# Reading a Binding Site on Elongation Factor P, Round by Round

Start with a tyrosine. It sits on a strand of elongation factor P, a bacterial protein that helps ribosomes through runs of proline, and both chains of our antibody lean on it. Around it lie acidic side chains and a strand whose backbone is open to hydrogen bonding. What should an antibody place against such a surface?

Here is the target: MQKFIGIGQKGQAFARVKLRRLLTGTRVEKTFKSTDSAEGADVADMNLTFLYSDGEFWHFMNNTTFEQLAADEKAVGDNAKWLLDQAECIVTLWNGQPISVTPPNFVELEVVETDPGLKGDTAGTGGKPATLSTGAVVKVPLFVQIGEVIKVDTRSGEYVSRVK

And here is the starting antibody Fv, our first parent sequence: VH: EVQLVESGGGLVKPGGSLKLSCTASGFTFRIRSMSWVRQTPEKRLEWVAFISYSGRRIYYPDTVKGRFTISRDNAENTLYLQMSSLKSEDTAIYYCARNYGMNFAYWGLGTTLTVSS VL: DIQMTQSPSSLSASLGGRVTITCKASQDIYRYLAWYQHKPGKGPRLLIHYTSTLQPGIPSRFSGSGSGRDYSFSISNLEPEDVATYYCLQNRMTSSFGAGTKLELK

Modelled complex:
Amino acid sequence: MQKFIGIGQKGQAFARVKLRRLLTGTRVEKTFKSTDSAEGADVADMNLTFLYSDGEFWHFMNNTTFEQLAADEKAVGDNAKWLLDQAECIVTLWNGQPISVTPPNFVELEVVETDPGLKGDTAGTGGKPATLSTGAVVKVPLFVQIGEVIKVDTRSGEYVSRVK
Amino acid sequence: EVQLVESGGGLVKPGGSLKLSCTASGFTFRIRSMSWVRQTPEKRLEWVAFISYSGRRIYYPDTVKGRFTISRDNAENTLYLQMSSLKSEDTAIYYCARNYGMNFAYWGLGTTLTVSS
Amino acid sequence: DIQMTQSPSSLSASLGGRVTITCKASQDIYRYLAWYQHKPGKGPRLLIHYTSTLQPGIPSRFSGSGSGRDYSFSISNLEPEDVATYYCLQNRMTSSFGAGTKLELK
């Protein structure tokens, strides 16, 4: 879930708020007066470590208590492709149920498949798909080769750099 | 064809030390978390140690914390368990295991430690 | 600390039959229950994780179910190679194994 509250002006302030429906992920935008009220949701964000998935559930652990939680595909969504064992994630709970998983902003993943992409031509327009160890596909510079570890921005899905 | 081969077991007196090794093959060792699990003479299974693929996260149950040290050498595809201050209760078959989360998906054949006077 | 009570401690069954083994946890383990098979001279083998999810290559005649504190494991169409000791494991919080169930053929 993502809440956003703004205060527009002194006196009769107005707030334009982007809301996300927690169970469906649907986004809406509403305008509130400063005198309006809304019923709160019992929402908590937890810092958890991703452990593994079988494709049906994604399992996370609190490293202090060893307690595990399971998130389903709706909670993980497209972020599944960024999850490597031991990834530190924020898991959003609603009434104890995982409803959203936020991966780290940056991940370091190994390239397992890509074209050789020799230098040649060049130059900036050149890019090639690379399949990463998690199954994610990312456009990379032509010099990137199988076996290299790359840094990716999970918010944009874009290559950042080679690691090392 | 995942293979895990433990070695280094033997007979040790109480208070002694021993280091176990586990050589891995048939998978990419450096990206897999690993554990040690033991089976007592009473046929009970007990988790003993966990190490993440990078070595940054290490966990032990209270029964061995402070006495056992898990480590790994990713260049040599080898997992270790350094045991010290051994007690008779540590007598067991020690298995090397590849983790699947906190489940133990693949196991070796084990190496036997006997702690006896 | 979470204790697992596994029953029965042993059982005998006929080929082609069905057996059921149970594990009860001392508190809710939220489906974090796995089942292992252990044959003499081999390492244990993970069969089922998260109550009911079969590992790749495990035959569908193995099954698991349960919730809360109460969990069951069944083998249908029992075959000679199923003779083994079976263990449950909770990993909701740390790890605890059941005491095991030795399965024999009649």
């Amino acid at each position: 879930m993502q809440k956003f509250i703004g205060i527009g002006q002194k006196g009769q302030a107005f707030a334009r708020v982007k809301l996300r429906r927690l169970l469906t992920g649907t986004r809406v935008e509403k305008t509130f007066k400063s005198t309006d009220s809304a019923e709160g949701a019992d929402v908590a964000d937890m810092n958890l470590t991703f452990l593994y998935s079988d494709g049906e559930f994604w399992h996370f652990m609190n490293n202090t208590t060893f307690e595990q939680l399971a998130a389903d595909e709706k909670a993980v969504g497209d972020n599944a492709k960024w999850l490597l064992d031991q990834a530190e994630c924020i898991v959003t709970l609603w009434n104890g149920q995982p409803i959203s998983v936020t991966p780290p902003n940056f991940v370091e993943l190994e390239v397992v498949e890509t074209d050789p992409g020799l230098k040649g031509d060049t130059a900036g327009t050149g890019g090639k798909p690379a399949t990463l160890s998690t199954g994610a596909v990312v456009k990379v510079p032509l010099f990137v080769q199988i076996g290299e570890v790359i840094k990716v921005d999970t918010r944009s899905g874009e290559y950042v750099s080679r690691v090392k | 064809e995942v293979q895990l081969v433990e070695s280094g077991g033997g007979l040790v007196k109480p208070g002694g030390s021993l280091k176990l090794s586990c050589t891995a093959s048939g998978f990419t060792f450096r990206i897999r978390s690993m554990s040690w699990v033991r089976q007592t003479p009473e046929k009970r299974l007990e988790w003993v140690a966990f190490i993440s693929y990078s070595g940054r996260r290490i966990y032990y149950p209270d029964t061995v914390k402070g006495r056992f040290t898990i480590s790994r050498d990713n260049a040599e595809n080898t997992l270790y368990l350094q045991m010290s201050s051994l007690k008779s209760e540590d007598t067991a078959i020690y298995y090397c295991a590849r983790n699947y989360g906190m489940n133990f998906a693949y196991w070796g054949l084990g190496t036997t430690l006997t702690v006896s006077s | 600390d979470i204790q697992m009570t596994q029953s029965p401690s042993s059982l005998s069954a006929s080929l082609g039959g069905r057996v059921t083994i149970t594990c009860k946890a001392s508190q809710d383990i939220y489906r974090y229950l796995a089942w292992y098979q252990h044959k003499p001279g081999k390492g244990p083998r993970l069969l089922i994780h998260y109550t009911s999810t079969l590992q790749p290559g495990i035959p569908s005649r193995f099954s698991g179910s349960g919730s809360g504190r109460d969990y069951s494991f069944s083998i249908s169409n029992l075959e000679p190679e199923d003779v083994a000791t079976y263990y449950c494991l909770q990993n909701r919080m740390t790890s605890s194994f059941g005491a095991g169930t030795k399965l024999e053929l009649k």

The tyrosine is Y52. Prefixes H: and L: mark the antibody's heavy and light chains, residues without a prefix belong to the target, and numbers run sequentially along each chain. Every structure and every binding outcome below is computed by a model, not measured in an experiment.

In the starting design, H:Y100 and L:H49 meet Y52. H:R57 pairs with E88, L:Y32 and L:Y50 cover H59, and L:N91 and L:R92 bond to the backbone of Q68. Each round tests its replacements against the parent sequence, which changes only when a variant ranks better.

## H:G101E with L:N91K

H:G101, in the third heavy loop, only grazes L51 and Y52. L:N91, in the third light loop, uses its own backbone to hydrogen-bond to Q68. What happens if both become charged?

Result: the pair ranks far worse, and the parent sequence stays. The model finds no placement it trusts, so there are no new contacts to read. One likely factor is that glutamate brings bulk and charge where glycine has no side chain. The share due to L:N91K is unknown.

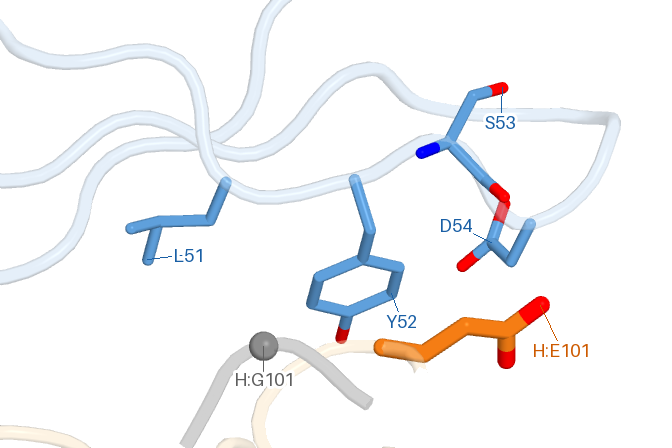
Close-up of H:G101E near L51, Y52, S53 and D54, with the old side chain gray, the new one orange and the target's residues blue. Only one of the repeated predictions is pictured each time, with dashes for its possible hydrogen bonds; the text counts only contacts that most of the models share.

## H:Y100F with L:R92Y and L:M93Q

H:Y100 packs against Y52 and hydrogen-bonds to the backbone of S53. L:R92 holds the backbone of Q68 through both its backbone and its side chain, while L:M93 rests on E67. Does the site notice if phenylalanine, tyrosine and glutamine take over?

Result: barely, since predicted binding is about level with the parent sequence, which is kept. H:F100 still packs on Y52 but loses the bond to S53. L:Y92 keeps the backbone pairing and adds packing on E67, and L:Q93 gains a bond to the backbone of T65. Gains and losses probably offset each other.

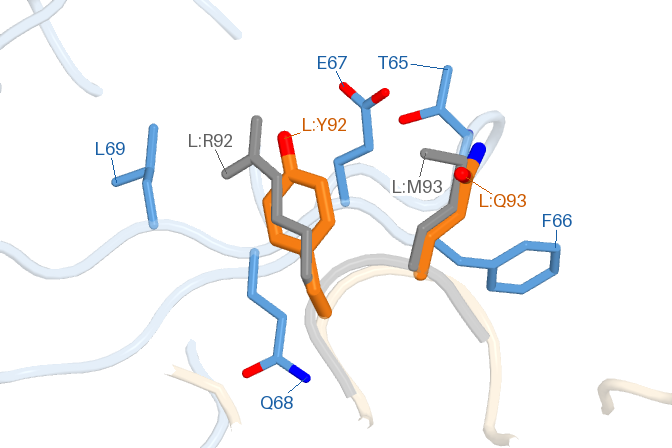
Close-up of L:R92Y and L:M93Q beside T65, F66, E67, Q68 and L69.

## H:S52N with H:G101S and L:R92L

H:S52, in the second heavy loop, packs on Q86. H:G101 again only brushes L51 and Y52, and L:R92 has its double hold on Q68. How does the site take a larger amide, a small hydroxyl and a greasy leucine?

Result: this trio is far inferior by the score, and the parent sequence is unchanged. Once more no reliable placement emerges. The old contacts do not show which replacement does the damage, and the three cannot be separated.

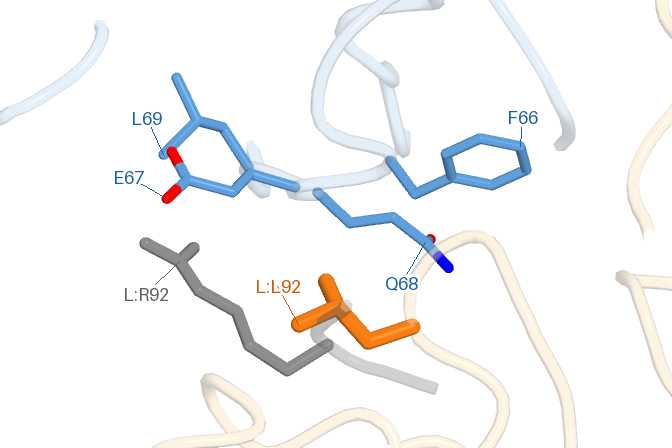
Close-up of L:R92L, laid onto the earlier design's pose, with F66, E67, Q68 and L69.

## H:Y53K with H:R57K and H:Y100L

H:Y53 packs on Q86. H:R57 reaches N63 and Q86 and forms a salt bridge with E88. H:Y100 covers Y52 and bonds to the backbone of S53. What do two lysines and a leucine offer instead?

Result: predicted binding is stronger, and all three replacements join the parent sequence. H:K57 keeps the salt bridge with E88 and hydrogen-bonds to T49 and Q86. H:L100 still packs on Y52 without the bond to S53, and H:K53 comes just within reach of D85. Positive charge near D85 and E88 plausibly helps, though the three changes arrive together.

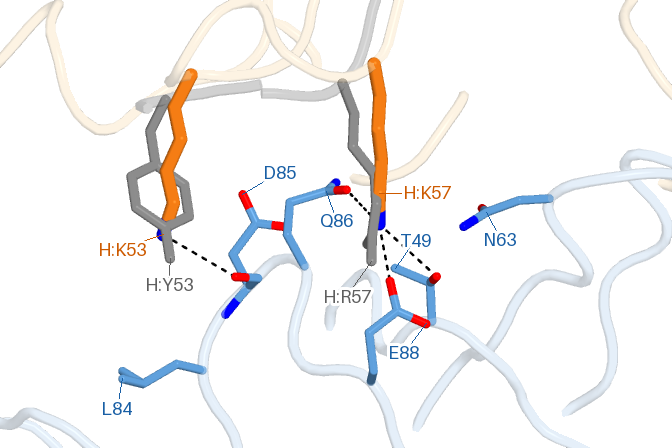
Close-up of H:R57K and H:Y53K near T49, N63, L84, D85, Q86 and E88.

## L:T53K with L:R92Y and L:S95Q

L:T53, in the second light loop, packs on D54 and hydrogen-bonds to it. In the new parent, L:R92 has a salt bridge with E67 as well as its bonds to Q68. L:S95 has no steady contact. Is it worth giving up one positive charge to place another elsewhere?

Result: the trio is predicted to improve binding, and it is carried forward. L:K53 packs on D54 and forms a salt bridge with E56. L:Y92 trades its charge pair for packing on E67 and Q68 while keeping the backbone pairing. L:Q95 still touches nothing steadily. The new charge pair with E56 is a reasonable part of the explanation.

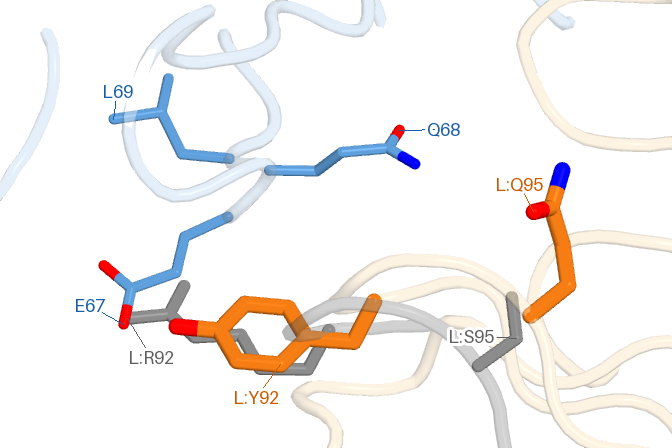
Close-up of L:R92Y and L:S95Q near E67, Q68 and L69.

## H:M102V with H:N103F and L:Y32S

H:M102 packs on M61, and H:N103 lightly touches Y52. L:Y32, in the first light loop, packs on H59, Q68 and L69 and bonds to H59 and to the backbone of L69 and A70. How do extra grease on the heavy side and a small serine on the light side balance out?

Result: predicted binding is far weaker, and the parent sequence holds. H:V102 packs on L51 and M61, and H:F103 packs on Y52, yet L:S32 hardly reaches Q68. Serine is probably too small to replace the tyrosine's ring.

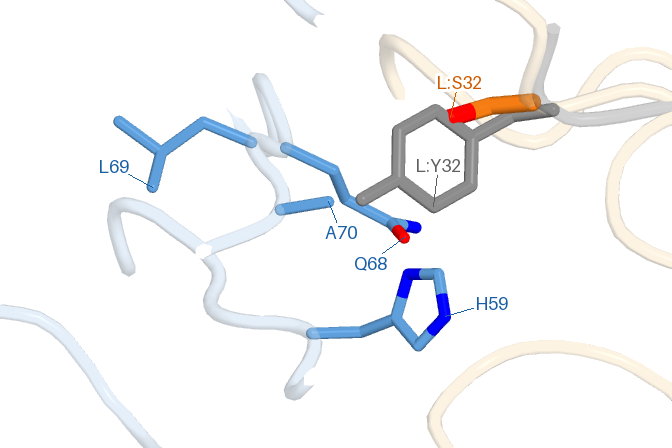
Close-up of L:Y32S with H59, Q68, L69 and A70.

## H:R30K with H:L100Y and H:G101F

H:R30 hovers near E110, G147 and V149. H:L100 packs on Y52, and H:G101 is still only at the edge of L51 and Y52. What if lysine, tyrosine and phenylalanine go in together?

Result: the variant ranks far worse and is set aside. The model commits to no position for it. A bulky ring in place of glycine is a likely strain, but the other two changes may share the blame.

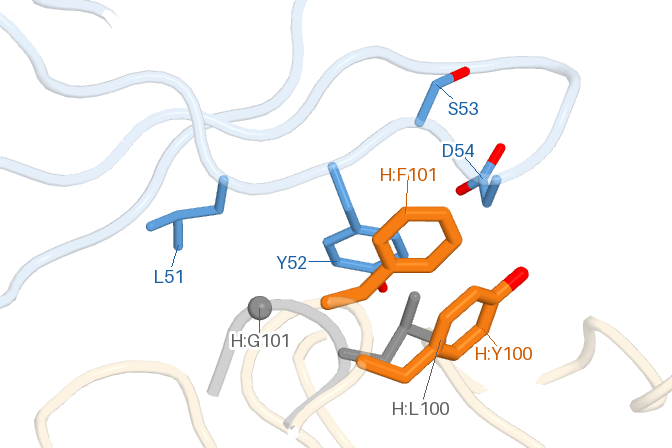
Close-up of H:G101F and H:L100Y, laid onto the earlier design's pose, with L51, Y52, S53 and D54.

## H:K57N with H:L100Y and L:Y92D

H:K57 bonds to T49 and Q86 and pairs with E88. H:L100 packs on Y52. L:Y92 packs on E67 and Q68 and shares a backbone bond with Q68. Does the site accept less positive charge and a new negative one?

Result: the trio is predicted to impair binding, so the parent sequence remains. H:N57 keeps only a bond to Q86, and H:Y100 still packs on Y52. L:D92 finds a salt bridge with K18 but lies close to E67, and the whole pose shifts. Losing the pair with E88 and setting like charges near each other both plausibly hurt.

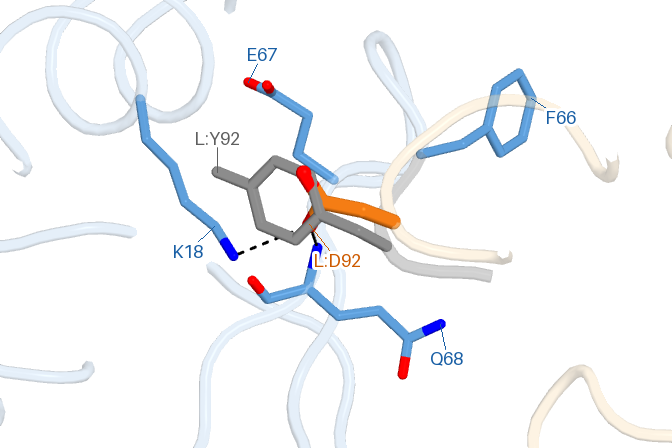
Close-up of L:Y92D with K18, F66, E67 and Q68, the old binder laid onto the new pose.

## L:Y32N with L:Y92R

L:Y32 has its broad hold on H59, Q68, L69 and A70, and L:Y92 packs on E67 and Q68. Would two polar side chains do the same work?

Result: by the score this pair is inferior, and the parent sequence stands. L:N32 scarcely meets Q68. L:R92 bonds to the backbone of Q68 with both backbone and side chain, but the packing is gone. The lost aromatic surface is a likely cause.

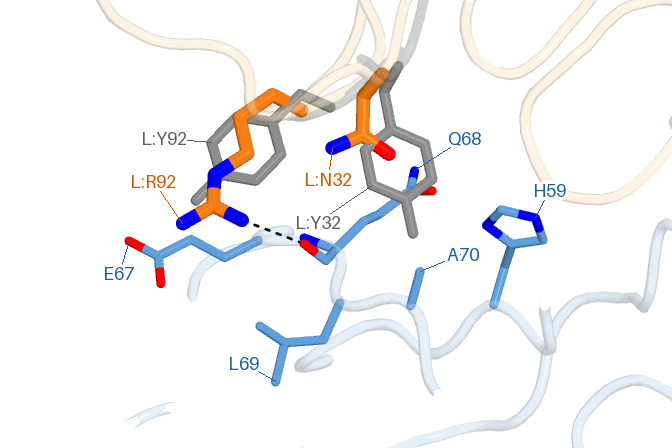
Close-up of L:Y92R and L:Y32N near H59, E67, Q68, L69 and A70.

## H:L100V with H:G101I and L:Y50Q

H:L100 packs on Y52, H:G101 sits at its margin, and L:Y50 packs on F57 and H59. What follows when the leucine shrinks, the glycine grows and the tyrosine loses its ring?

Result: predicted binding drops far below that of the parent sequence, which is retained. No dependable pose appears. Glutamine offers no aromatic face to F57 and H59, which may contribute, but the three effects are tangled.

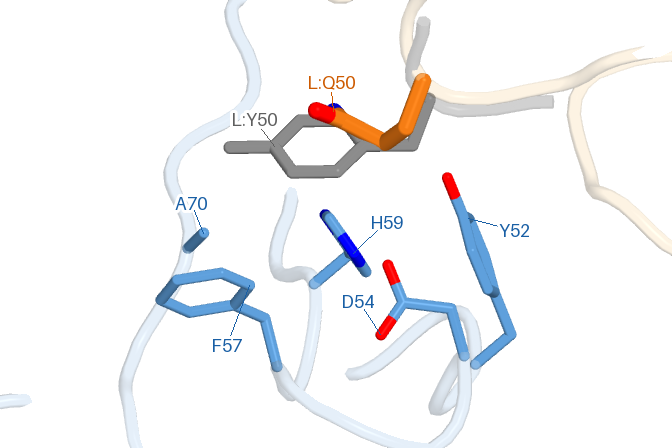
Close-up of L:Y50Q with Y52, D54, F57, H59 and A70.

## H:L100V with L:Y32W and L:Y50G

H:L100 still covers Y52. L:Y32 holds H59 and its neighbors, and L:Y50 rests on F57 and H59. Suppose the leucine shrinks to valine, one ring becomes larger and another vanishes?

Result: this set is predicted to diminish binding by a large margin, and nothing is carried forward. The complex cannot be placed with confidence. Glycine has no side chain to pack at position 50, a probable loss, while the effect of tryptophan alone stays open.

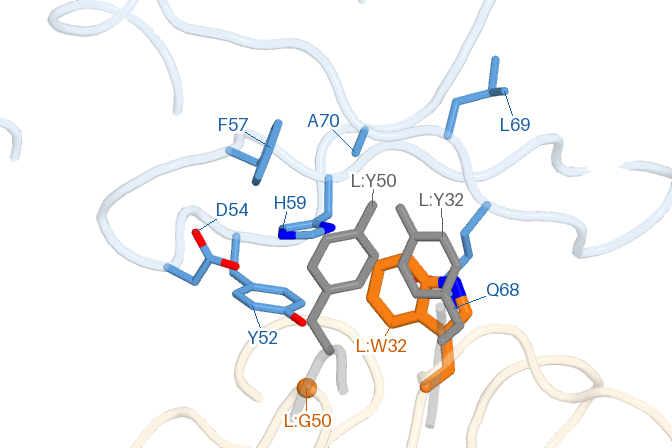
Close-up of L:Y32W and L:Y50G near Y52, D54, F57, H59, Q68, L69 and A70.

## H:L100Y with L:K53T

H:L100 packs on Y52. L:K53 packs on D54 and pairs with E56. What if both positions return to their original residues?

Result: the reversal ranks worse, leaving the parent sequence in place. H:Y100 still packs on Y52, but L:T53 makes only slight contact with D54. Threonine carries no charge to answer E56, which is the clearest visible loss.

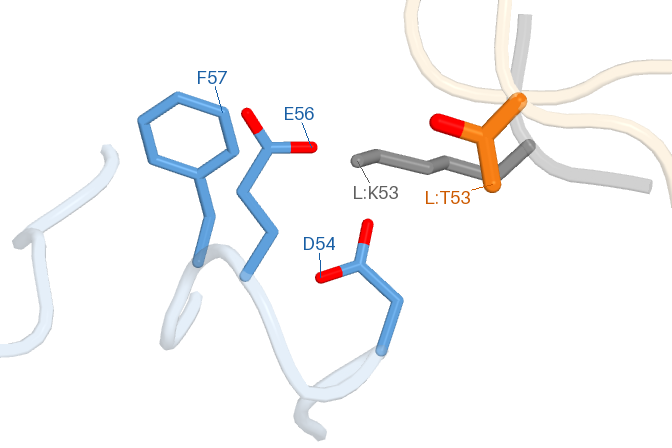
Close-up of L:K53T with D54, E56 and F57.

## L:Y32F with L:Y50L and L:Y92K

L:Y32 combines packing with hydrogen bonds around H59. L:Y50 packs on F57 and H59, and L:Y92 lies on E67 and Q68. How much depends on these three tyrosines?

Result: replacing them together makes predicted binding far weaker, and the parent sequence is kept. The model gives no credible arrangement. Phenylalanine lacks the hydroxyl, and leucine and lysine lack the ring, so lost polar and aromatic contacts are a fair guess.

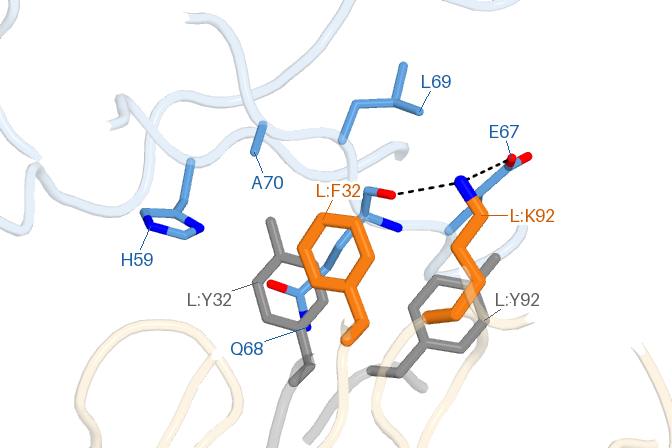
Close-up of L:Y32F and L:Y92K with H59, E67, Q68, L69 and A70.

## H:G101P with H:N103S and L:Y92W

H:G101 and H:N103 both touch Y52 only lightly, and L:Y92 packs on E67 and Q68. Do a rigid proline, a small serine and a wider ring fit here?

Result: the variant is far inferior by the score and is dropped. Its binding position stays unresolved. Proline restricts a loop where glycine is flexible, a plausible problem, though the trio hides each separate effect.

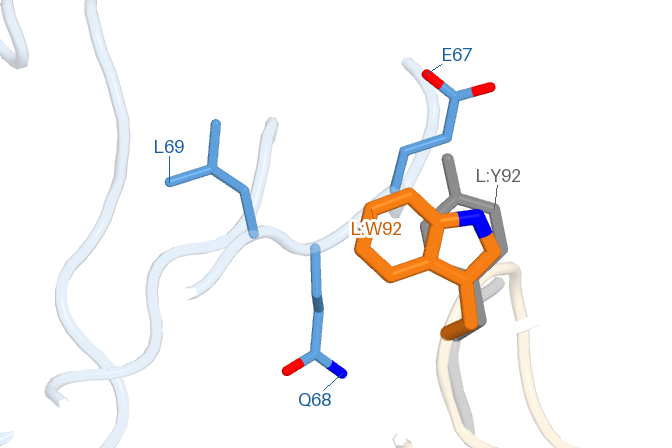
Close-up of L:Y92W, laid onto the earlier design's pose, with E67, Q68 and L69.

## L:K53T with L:Y92H and L:M93F

L:K53 packs on D54 and pairs with E56. L:Y92 packs on E67 and Q68, and L:M93 lightly touches T65, F66 and E67. Does a changed pair of rings beside E67 make up for the missing lysine?

Result: it does not, as predicted binding is far weaker and the parent sequence remains. L:T53 bonds to D54, L:H92 keeps the backbone pairing with Q68 and packs on E67, and L:F93 packs on E67 too. The pair with E56 is lost, as are the heavy-chain contacts of H:S33 with D85 and H:S52 with Q86. These losses probably matter, but they hardly account for so large a drop.

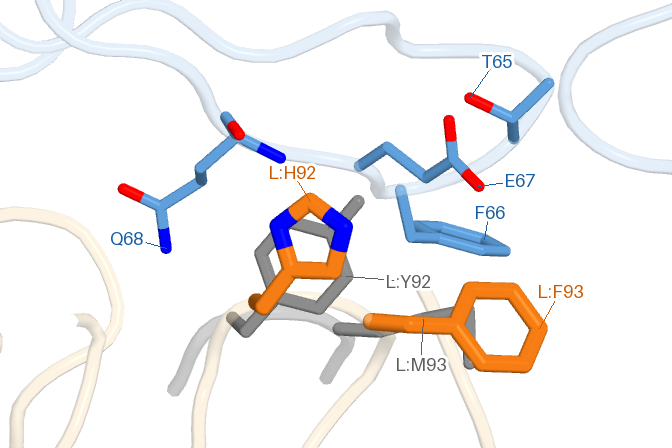
Close-up of L:Y92H and L:M93F with T65, F66, E67 and Q68.

## H:S54D with L:M93K

H:S54 has no steady contact with the target. L:M93 lightly touches T65, F66 and E67. What do a new negative charge on one chain and a new positive one on the other achieve?

Result: the pair is predicted to boost binding, and both replacements enter the parent sequence. L:K93 packs on E67 and forms a salt bridge with it, while H:D54 still makes no steady contact. The opposite charges at E67 offer the likelier explanation, although the two changes were not tested apart.

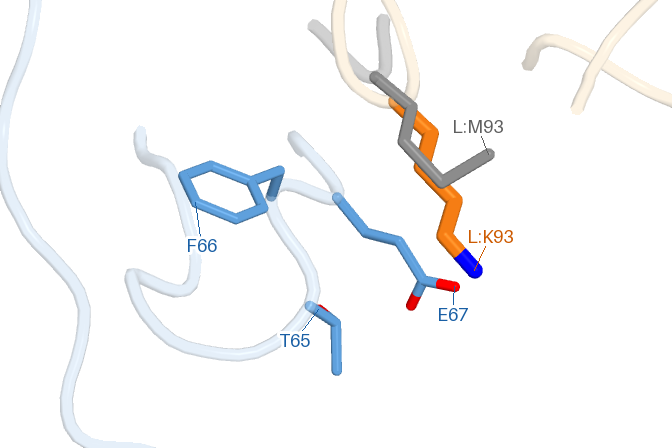
Close-up of L:M93K with T65, F66 and E67.

## The design that stands at the end

That last variant is the overall best, and it ranks far better than the starting design. It carries H:Y53K, H:S54D, H:R57K, H:Y100L, L:T53K, L:R92Y, L:M93K and L:S95Q.

Its sequence is: VH: EVQLVESGGGLVKPGGSLKLSCTASGFTFRIRSMSWVRQTPEKRLEWVAFISKDGRKIYYPDTVKGRFTISRDNAENTLYLQMSSLKSEDTAIYYCARNLGMNFAYWGLGTTLTVSS VL: DIQMTQSPSSLSASLGGRVTITCKASQDIYRYLAWYQHKPGKGPRLLIHYTSKLQPGIPSRFSGSGSGRDYSFSISNLEPEDVATYYCLQNYKTQSFGAGTKLELK

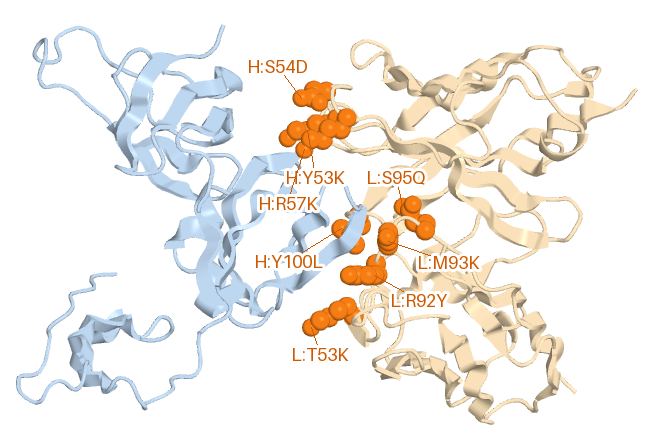
The whole final complex, with the target pale blue, the binder pale orange and the side chains that differ from the start shown as orange spheres.

## What this target wants from a binder

What do the predictions favor? First, positive charge facing the acidic residues. Lysine at H:57 pairs with E88, at L:53 with E56 and at L:93 with E67, and each arrived in a set that ranked better. Position matters as well as charge, since lysine at L:92 came with a failing set.

Second, keep the tyrosines. At L:32, serine, asparagine, tryptophan and phenylalanine all came in losing sets, as did glutamine, glycine and leucine at L:50. Tyrosine at L:92 packs on E67 and Q68, and every substitute tried for it ranked worse in company. Aspartate there has the added fault of lying near E67.

Third, give Y52 a sizeable nonpolar partner at H:100. Leucine sits in the best design, phenylalanine came in a set about level with the original tyrosine, and valine appeared only in sets that failed badly.

Finally, leave H:G101 alone. Glutamate, serine, phenylalanine, isoleucine and proline there all belonged to variants that ranked far worse. Because every round changed at least two residues, these lessons are patterns in predictions, not proof about any single side chain.